Designing a minibinder against an mRNA interferase

The surface this binder covers, on an mRNA interferase from Candidatus Desulforudis audaxviator, combines a short helix, neighbouring strands and loops, and a stretch near the C-terminus. The binder has 68 residues and meets it with two helices. Every structure and every effect on binding described here is computed, not measured.

Target sequence: MEIKRGDVFLVNFNPARGSEQAGCRPAVVVQNDVGNKYGPTTIVIAVTTTLKDYPFLVKLSAGEGGLEKDSTANAAQVLTVDKLRLVRKLGNLTSEKMREINRALAVSLGLTLGETQD

Starting binder: SELEEDLEKSKEIIKSLRRSIVKVLDAMEKVPEGSEEGMMLKIALNFLQRELVNMIRVYQIIKAKLAQ

Structure prediction before any mutation:
């Protein structure tokens, strides 16, 4: 299964029964693609239907990434998950939306997104 | 080759993670203990450290594949 940064997957956060879809939730892949290609885990941010306006919440419209409802990606809920917990790909986000997510992650994690002093 | 390119990318990612960890540690020294900002920085530090360990493992996997 190919996993790329910006993909939206249905993820099994309740691993008691392995690949069961009950209790699965959407999430956005935010780990770099070298890690996604070779590593046993990836990093995701949770998607919920909470529509609050905080700088670390990124709004996703119904249809984006294969999502059925207006949702938010929560850049404060950064989770490392085993690739086996990724149930299926729902879609992917545009580069423009991923730039919003990058900014929210920088706020949430205190990161300078690859910035250098040159 | 693709493996050689991925190896170099993994090295650059590791360098970037180390720099980010230093920046987060520096920022933590400048905020009040127990503040909301301090808690977010501690969470970020934990994730950066875990991802650094993971990317070192990824680097080793790619290196092993190049040796085959």
């Amino acid at each position: 299964m190919e996993i790329k940064r910006g993909d939206v997957f249905l993820v099994n956060f309740n691993p008691a029964r392995g690949s069961e879809q009950a209790g699965c939730r959407p999430a956005v892949v935010v780990q770099n693609d070298v890690g996604n290609k070779y590593g046993p885990t990836t990093i995701v941010i949770a998607v919920t239907t909470t529509l609050k306006d905080y700088p670390f919440l990124v709004k996703l419209s119904a249809g984006e990434g294969g999502l059925e409802k207006d949702s938010t990606a929560n850049a404060a809920q950064v989770l490392t998950v085993d690739k086996l917990r990724l149930v299926r790909k729902l879609g992917n986000l545009t580069s423009e939306k991923m730039r919003e997510i990058n900014r929210a992650l920088a706020v949430s994690l205190g990161l300078t997104l690859g910035e250098t002093q040159d | 080759s693709e493996l050689e390119e991925d190896l170099e990318k993994s090295k650059e990612i590791i360098k970037s993670l180390r720099r980010s960890i230093v920046k987060v540690l520096d920022a933590m020294e400048k905020v009040p203990e127990g503040s909301e900002e301090g808690m977010m920085l501690k969470i970020a530090l934990n994730f950066l450290q875990r991802e650094l360990v993971n990317m070192i493992r990824v680097y080793q996997i790619i290196k092993a594949k190049l040796a085959q």

At the start, both binder helices gather around target V34, K37 and Y38, and helix 2 also reaches target N32, I43, V78, L79 and L109. Each design makes one substitution in the reference, meaning the best binder so far, beginning with the starting sequence.

1. Q: K23R changes a lysine in binder helix 1 that only grazes target E115. Claim: this design and the reference are predicted to bind about equally. True or false? A: True. The arginine brushes target L111 instead. One long, positive side chain replaces another without gaining a firm hold, and the reference stays.

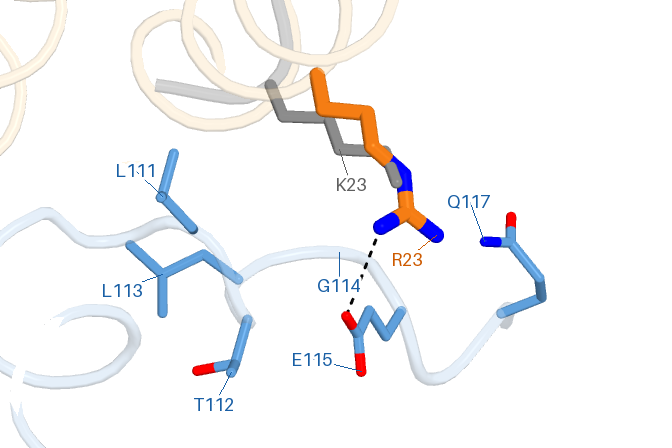
K23R near target L111, T112 and E115, with the old side chain gray, the new one orange and target residues blue. The close-ups each come from a single predicted structure, whose polar contacts are dashed; the description keeps to bonds found in a majority of the models.

2. Q: D6S replaces a helix 1 aspartate that forms a salt bridge with target K37 and both hydrogen-bonds to and rests against target Y38. Which is predicted to bind more strongly, this design or the reference? A: The reference, which is kept. The serine design cannot be placed reliably on the target. Serine is shorter and uncharged, so losing the pairing with K37 is a likely cause.

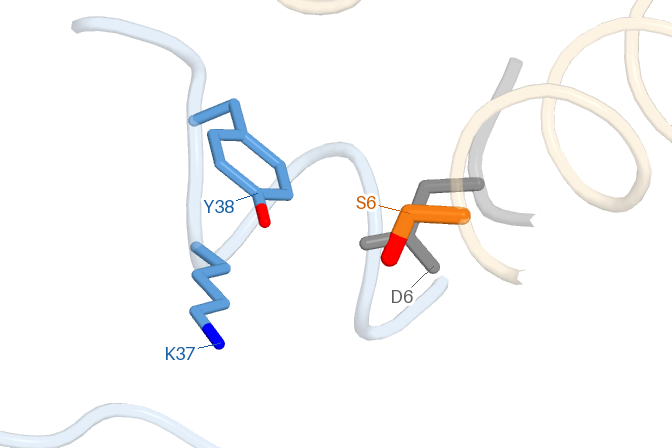
D6S with target K37 and Y38.

3. Q: K23Q puts glutamine in place of the helix 1 lysine that grazes target E115. Is this design predicted to bind more tightly than the reference? A: Yes, more tightly. Q23 lies against target L111 and hydrogen-bonds to target T112. A neutral amide of moderate length seems to suit this leucine and threonine better than a long, charged side chain. The K23Q design becomes the reference.

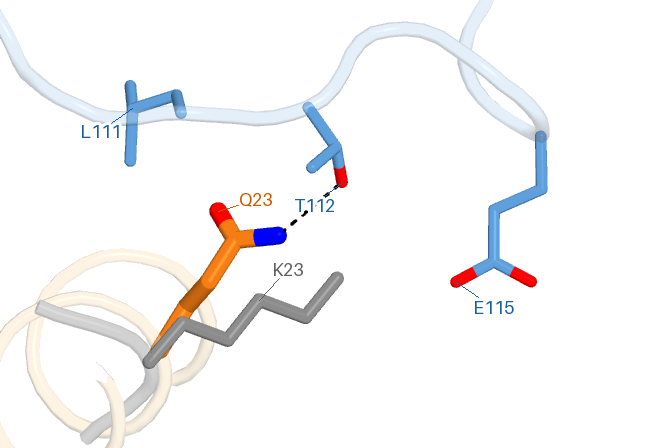
K23Q with target L111, T112 and E115.

4. Q: M39F changes a helix 2 methionine that has no lasting contact with the target. What is the predicted effect on binding? A: Neutral. Phenylalanine finds no lasting contact either, so the aromatic ring probably has nothing to work with in this pose. M39 stays.

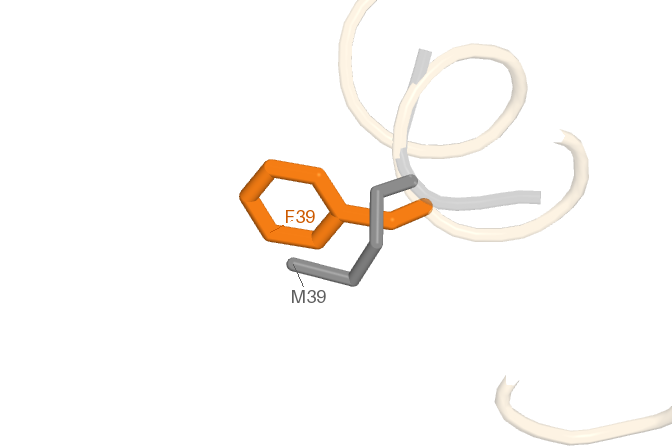
M39F, with no target residue near enough to draw.

5. Q: R57E reverses the charge of a helix 2 residue that makes no consistent target contact. Is it predicted to strengthen or weaken binding? A: To strengthen it. E57 makes no consistent contact either, although binder M55 now rests on target G35. The contacts at position 57 do not explain the gain, and an indirect effect of charge is only a possibility. R57E joins K23Q in the reference.

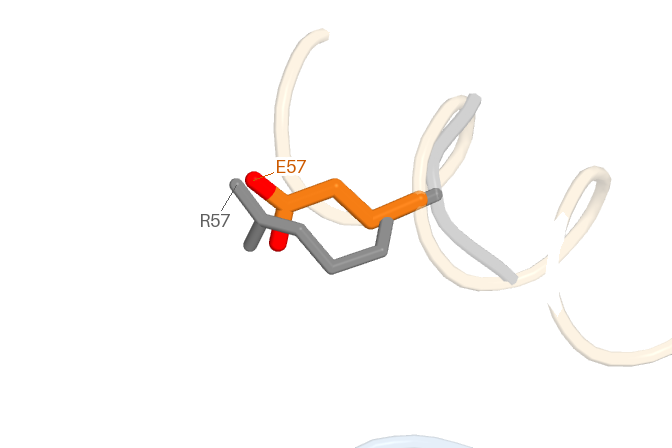
R57E, with no target residue close enough to be shown.

6. Q: D6M puts methionine in place of the helix 1 aspartate that engages target K37 and Y38. Claim: predicted binding is about the same as for the reference. True or false? A: False; it is far weaker. No dependable pose emerges. Neither a small polar residue nor a long hydrophobic one stands in for aspartate, which suggests that the carboxylate itself matters. D6 stays.

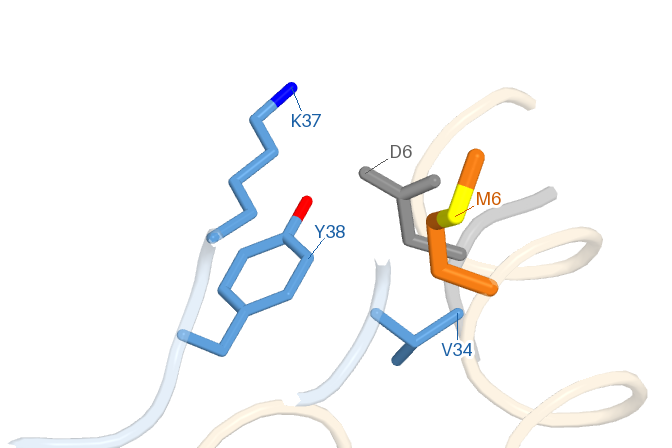
D6M with target V34, K37 and Y38.

7. Q: Q23S shortens the helix 1 glutamine that touches target L111 and hydrogen-bonds to target T112. Ranked against the reference, which is predicted to be stronger? A: The reference, by a wide margin. S23 holds no lasting contact, and binder S20 also loses its contact with L111. Serine can form hydrogen bonds but probably lacks the reach to make one here. Q23 stays.

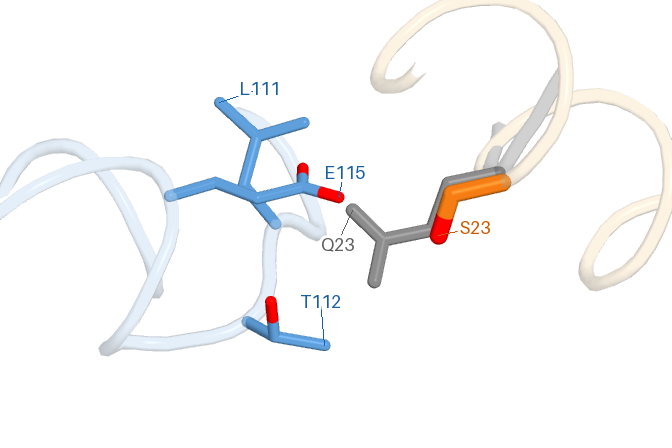
Q23S with target L111, T112 and E115.

8. Q: N54L changes a helix 2 asparagine that lightly touches target Q31, P40 and T41. Does the modelled design bind more tightly than the reference? A: No, less tightly. Leucine skims the same residues, so the contacts alone give no explanation. With a glutamine and a threonine nearby, this spot may prefer an amide to a hydrocarbon of similar size. N54 stays.

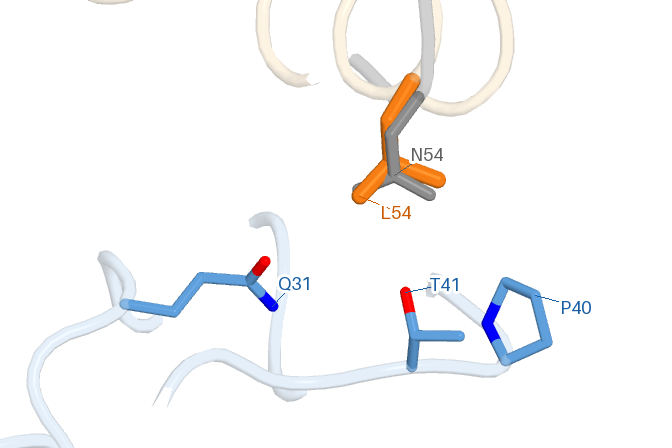
N54L with target Q31, P40 and T41.

9. Q: A44V enlarges a helix 2 alanine that sits against target L109. What, is the computed effect on binding? A: Negative. Valine still sits against L109 and picks up no new partner. Its branched side chain may crowd a close fit, and it is also less favorable in a helix than alanine. A44 stays.

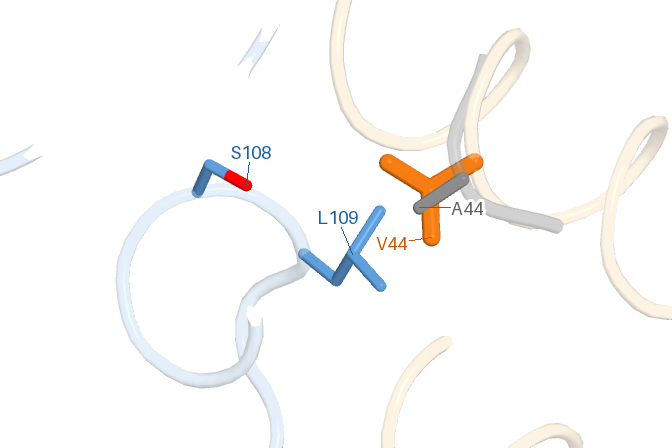
A44V with target S108 and L109.

10. Q: I13Y replaces a helix 1 isoleucine that lies against target N32 and V34. Should predicted binding strengthen or weaken? A: It weakens greatly. Tyrosine keeps the contact with N32 but loses V34. A compact aliphatic side chain probably fits against the valine in a way that the large, flat ring cannot. I13 stays.

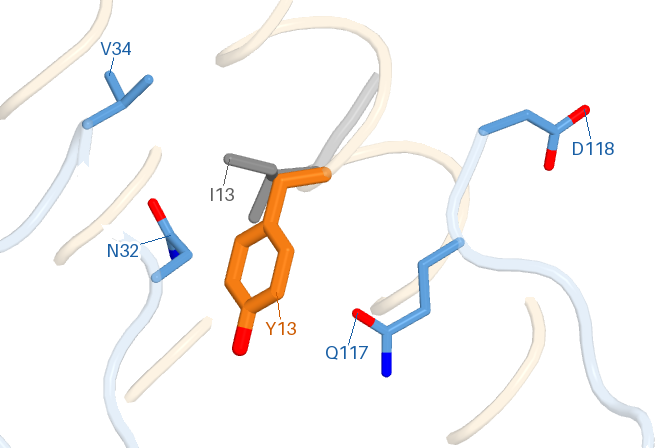
I13Y with target N32, V34, Q117 and D118.

11. Q: E51L replaces a helix 2 glutamate that leans on target I43. Claim: this design and the reference have about equal predicted binding. True or false? A: False; the design is predicted to bind far worse. Leucine still touches I43, and binder F47 gains target L109, but binder S20 loses target L111 and binder M55 loses target G35. A hydrophobic neighbour is evidently not enough to favor leucine. The glutamate hydrogen-bonds to target N32 in the starting complex, so its polar tip may be what is missed. E51 stays.

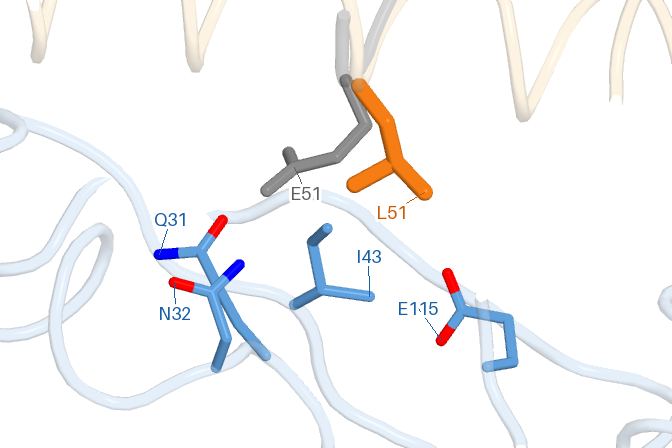
E51L with target Q31, N32, I43 and E115.

12. Q: M55Y changes the helix 2 methionine that lies across target N32, V34 and G35. Which has the stronger predicted binding, this design or the reference? A: The reference, by far. The tyrosine design has no trustworthy placement on the target. Flexible methionine can mould itself to the start of this target helix, where a rigid ring may be too bulky. M55 stays.

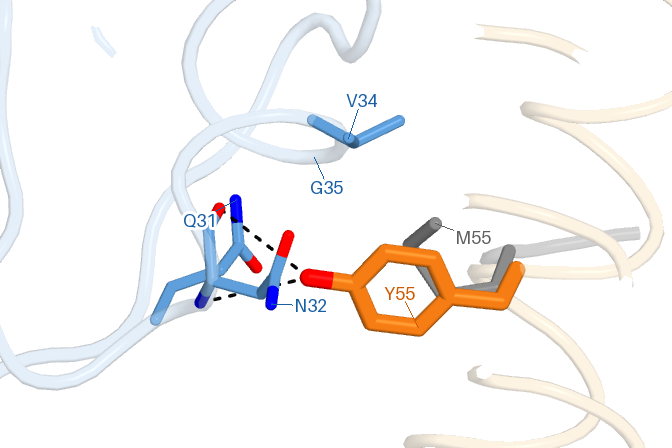
M55Y with target Q31, N32, V34 and G35.

13. Q: M55P puts proline at the same helix 2 position, where methionine covers target N32, V34 and G35. Is tighter binding predicted? A: No, much weaker binding. Again the pose is uncertain. Proline gives up methionine's reach and lacks the backbone NH that a helix needs, so it probably distorts helix 2 as well. The reference is unchanged.

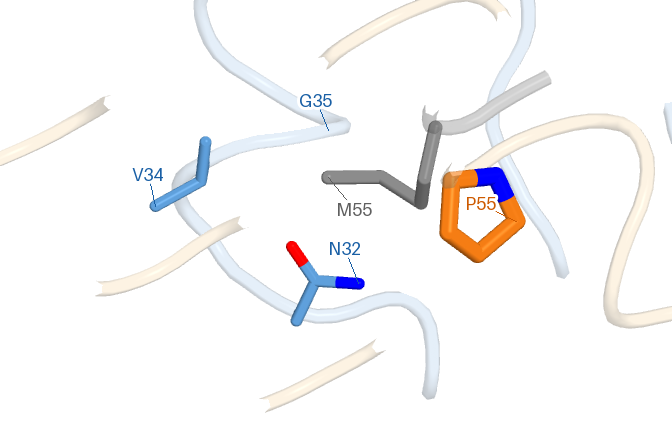
M55P with target N32, V34 and G35.

14. Q: S20T adds a methyl group to a helix 1 serine that rests against target L111. What is the predicted effect on binding? A: Negative, and strongly so. The design settles into no reliable pose, leaving no contacts to explain such a large drop. Threonine's branch may crowd L111 or strain the binder helix. S20 stays.

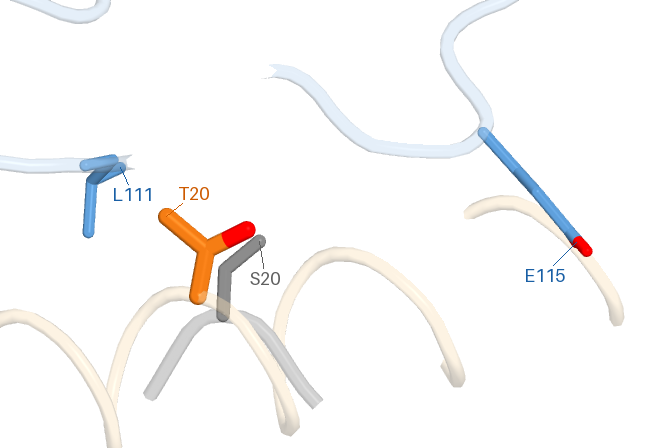
S20T with target L111 and E115.

15. Q: L41F changes a helix 2 leucine in glancing contact with target L109 and G110. Is it predicted to strengthen or weaken binding? A: To weaken it. Phenylalanine presses on G110 but no longer touches L109. Glycine offers a ring only backbone to lie on, and the added bulk may disturb the fit nearby. L41 stays.

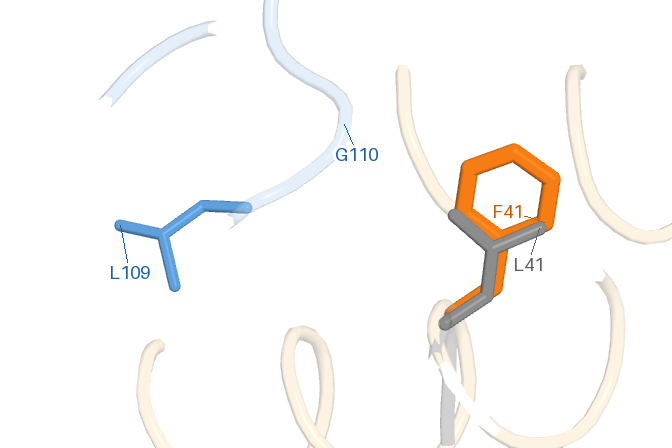
L41F with target L109 and G110.

16. Q: S10A removes the hydroxyl from a helix 1 serine that just brushes target V34. Claim: predicted binding matches the reference, more or less. True or false? A: True. Alanine brushes V34 in the same way, so the hydroxyl seems to contribute little. The reference keeps S10.

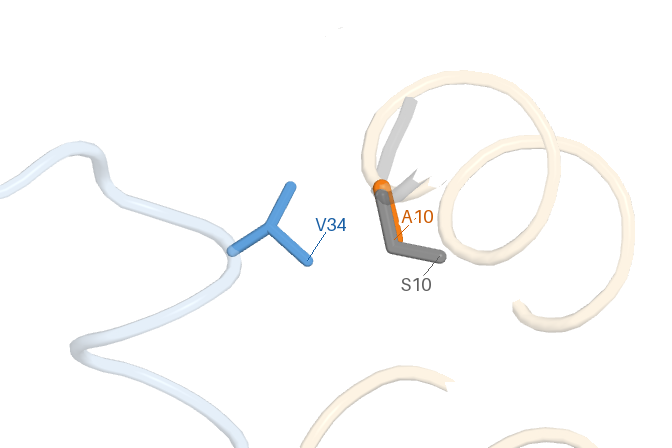
S10A with target V34.

17. Q: R50Q replaces a helix 2 arginine that makes only faint contact with target T80. Which is predicted to bind more strongly, this design or the reference? A: This design, by a wide margin. Q50 lies against target V78 and hydrogen-bonds to the backbone of V78 and T80 and to the T80 side chain. An amide both donates and accepts hydrogen bonds, which probably suits this strand edge better than the longer, charged arginine. The pose also shifts: binder E36 and M40 meet target P55, and binder M39 meets target F56. In exchange, binder S20 leaves target L111, and binder M55 leaves target N32 and G35. R50Q is carried forward.

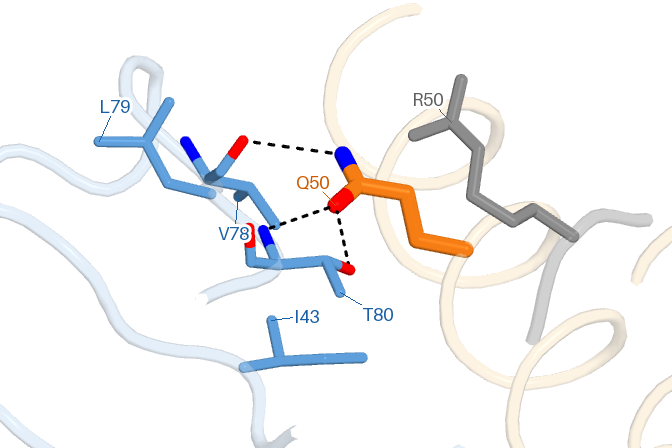
R50Q with target I43, V78, L79 and T80.

The best design overall combines K23Q, R57E and R50Q. Its modelled interface is confident, and it is predicted to bind far better than the starting binder.

Final binder: SELEEDLEKSKEIIKSLRRSIVQVLDAMEKVPEGSEEGMMLKIALNFLQQELVNMIEVYQIIKAKLAQ

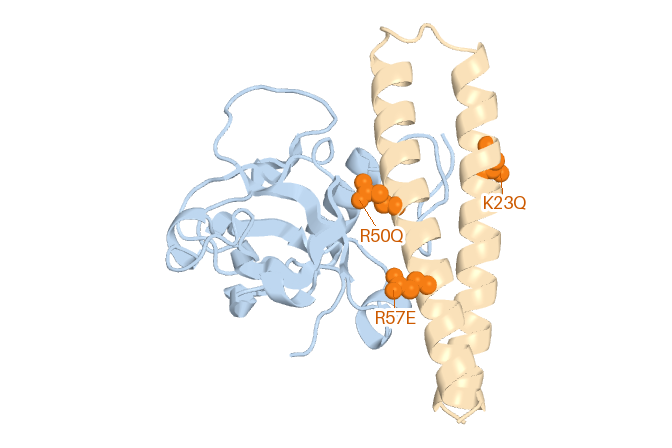
The whole final complex, with the target pale blue, the binder pale orange and the side chains that differ from the start as orange spheres.

What does this target want from a binder? At target K37 and Y38, the predictions favor acidic partners for the lysine, binder D6 and E2, with binder L3, V58, I62 and K65 around the tyrosine. Beside target V34 they favor the nonaromatic hydrophobic side chains of binder I13 and M55.

In the middle of helix 2 they favor polar side chains able to hydrogen-bond. In the final model, binder Q50 pairs with the target strand at V78 and T80, binder E51 with target N32, and binder N54 with target Q31 and T80. Binder E57, favored over arginine, now rests on target P40.

Hydrophobic packing completes the site. Binder F47 covers target V30, I43, V78 and L105, while binder M39, M40 and I43 gather around target F56. Small binder A44 sits against target A106 and makes a backbone hydrogen bond with target L105. Of these binder positions, only 39 and 44 are varied, both before the pose shifts. Glutamine at binder 23 and serine at binder 20 are likewise favored in the earlier pose, but neither is part of the final interface.

The predictions argue against removing the charge at binder 6, putting leucine at 51 or 54, placing aromatic rings at 13, 41 or 55, adding a branch at 20 or 44, shortening 23 to serine, or putting proline into helix 2 at 55.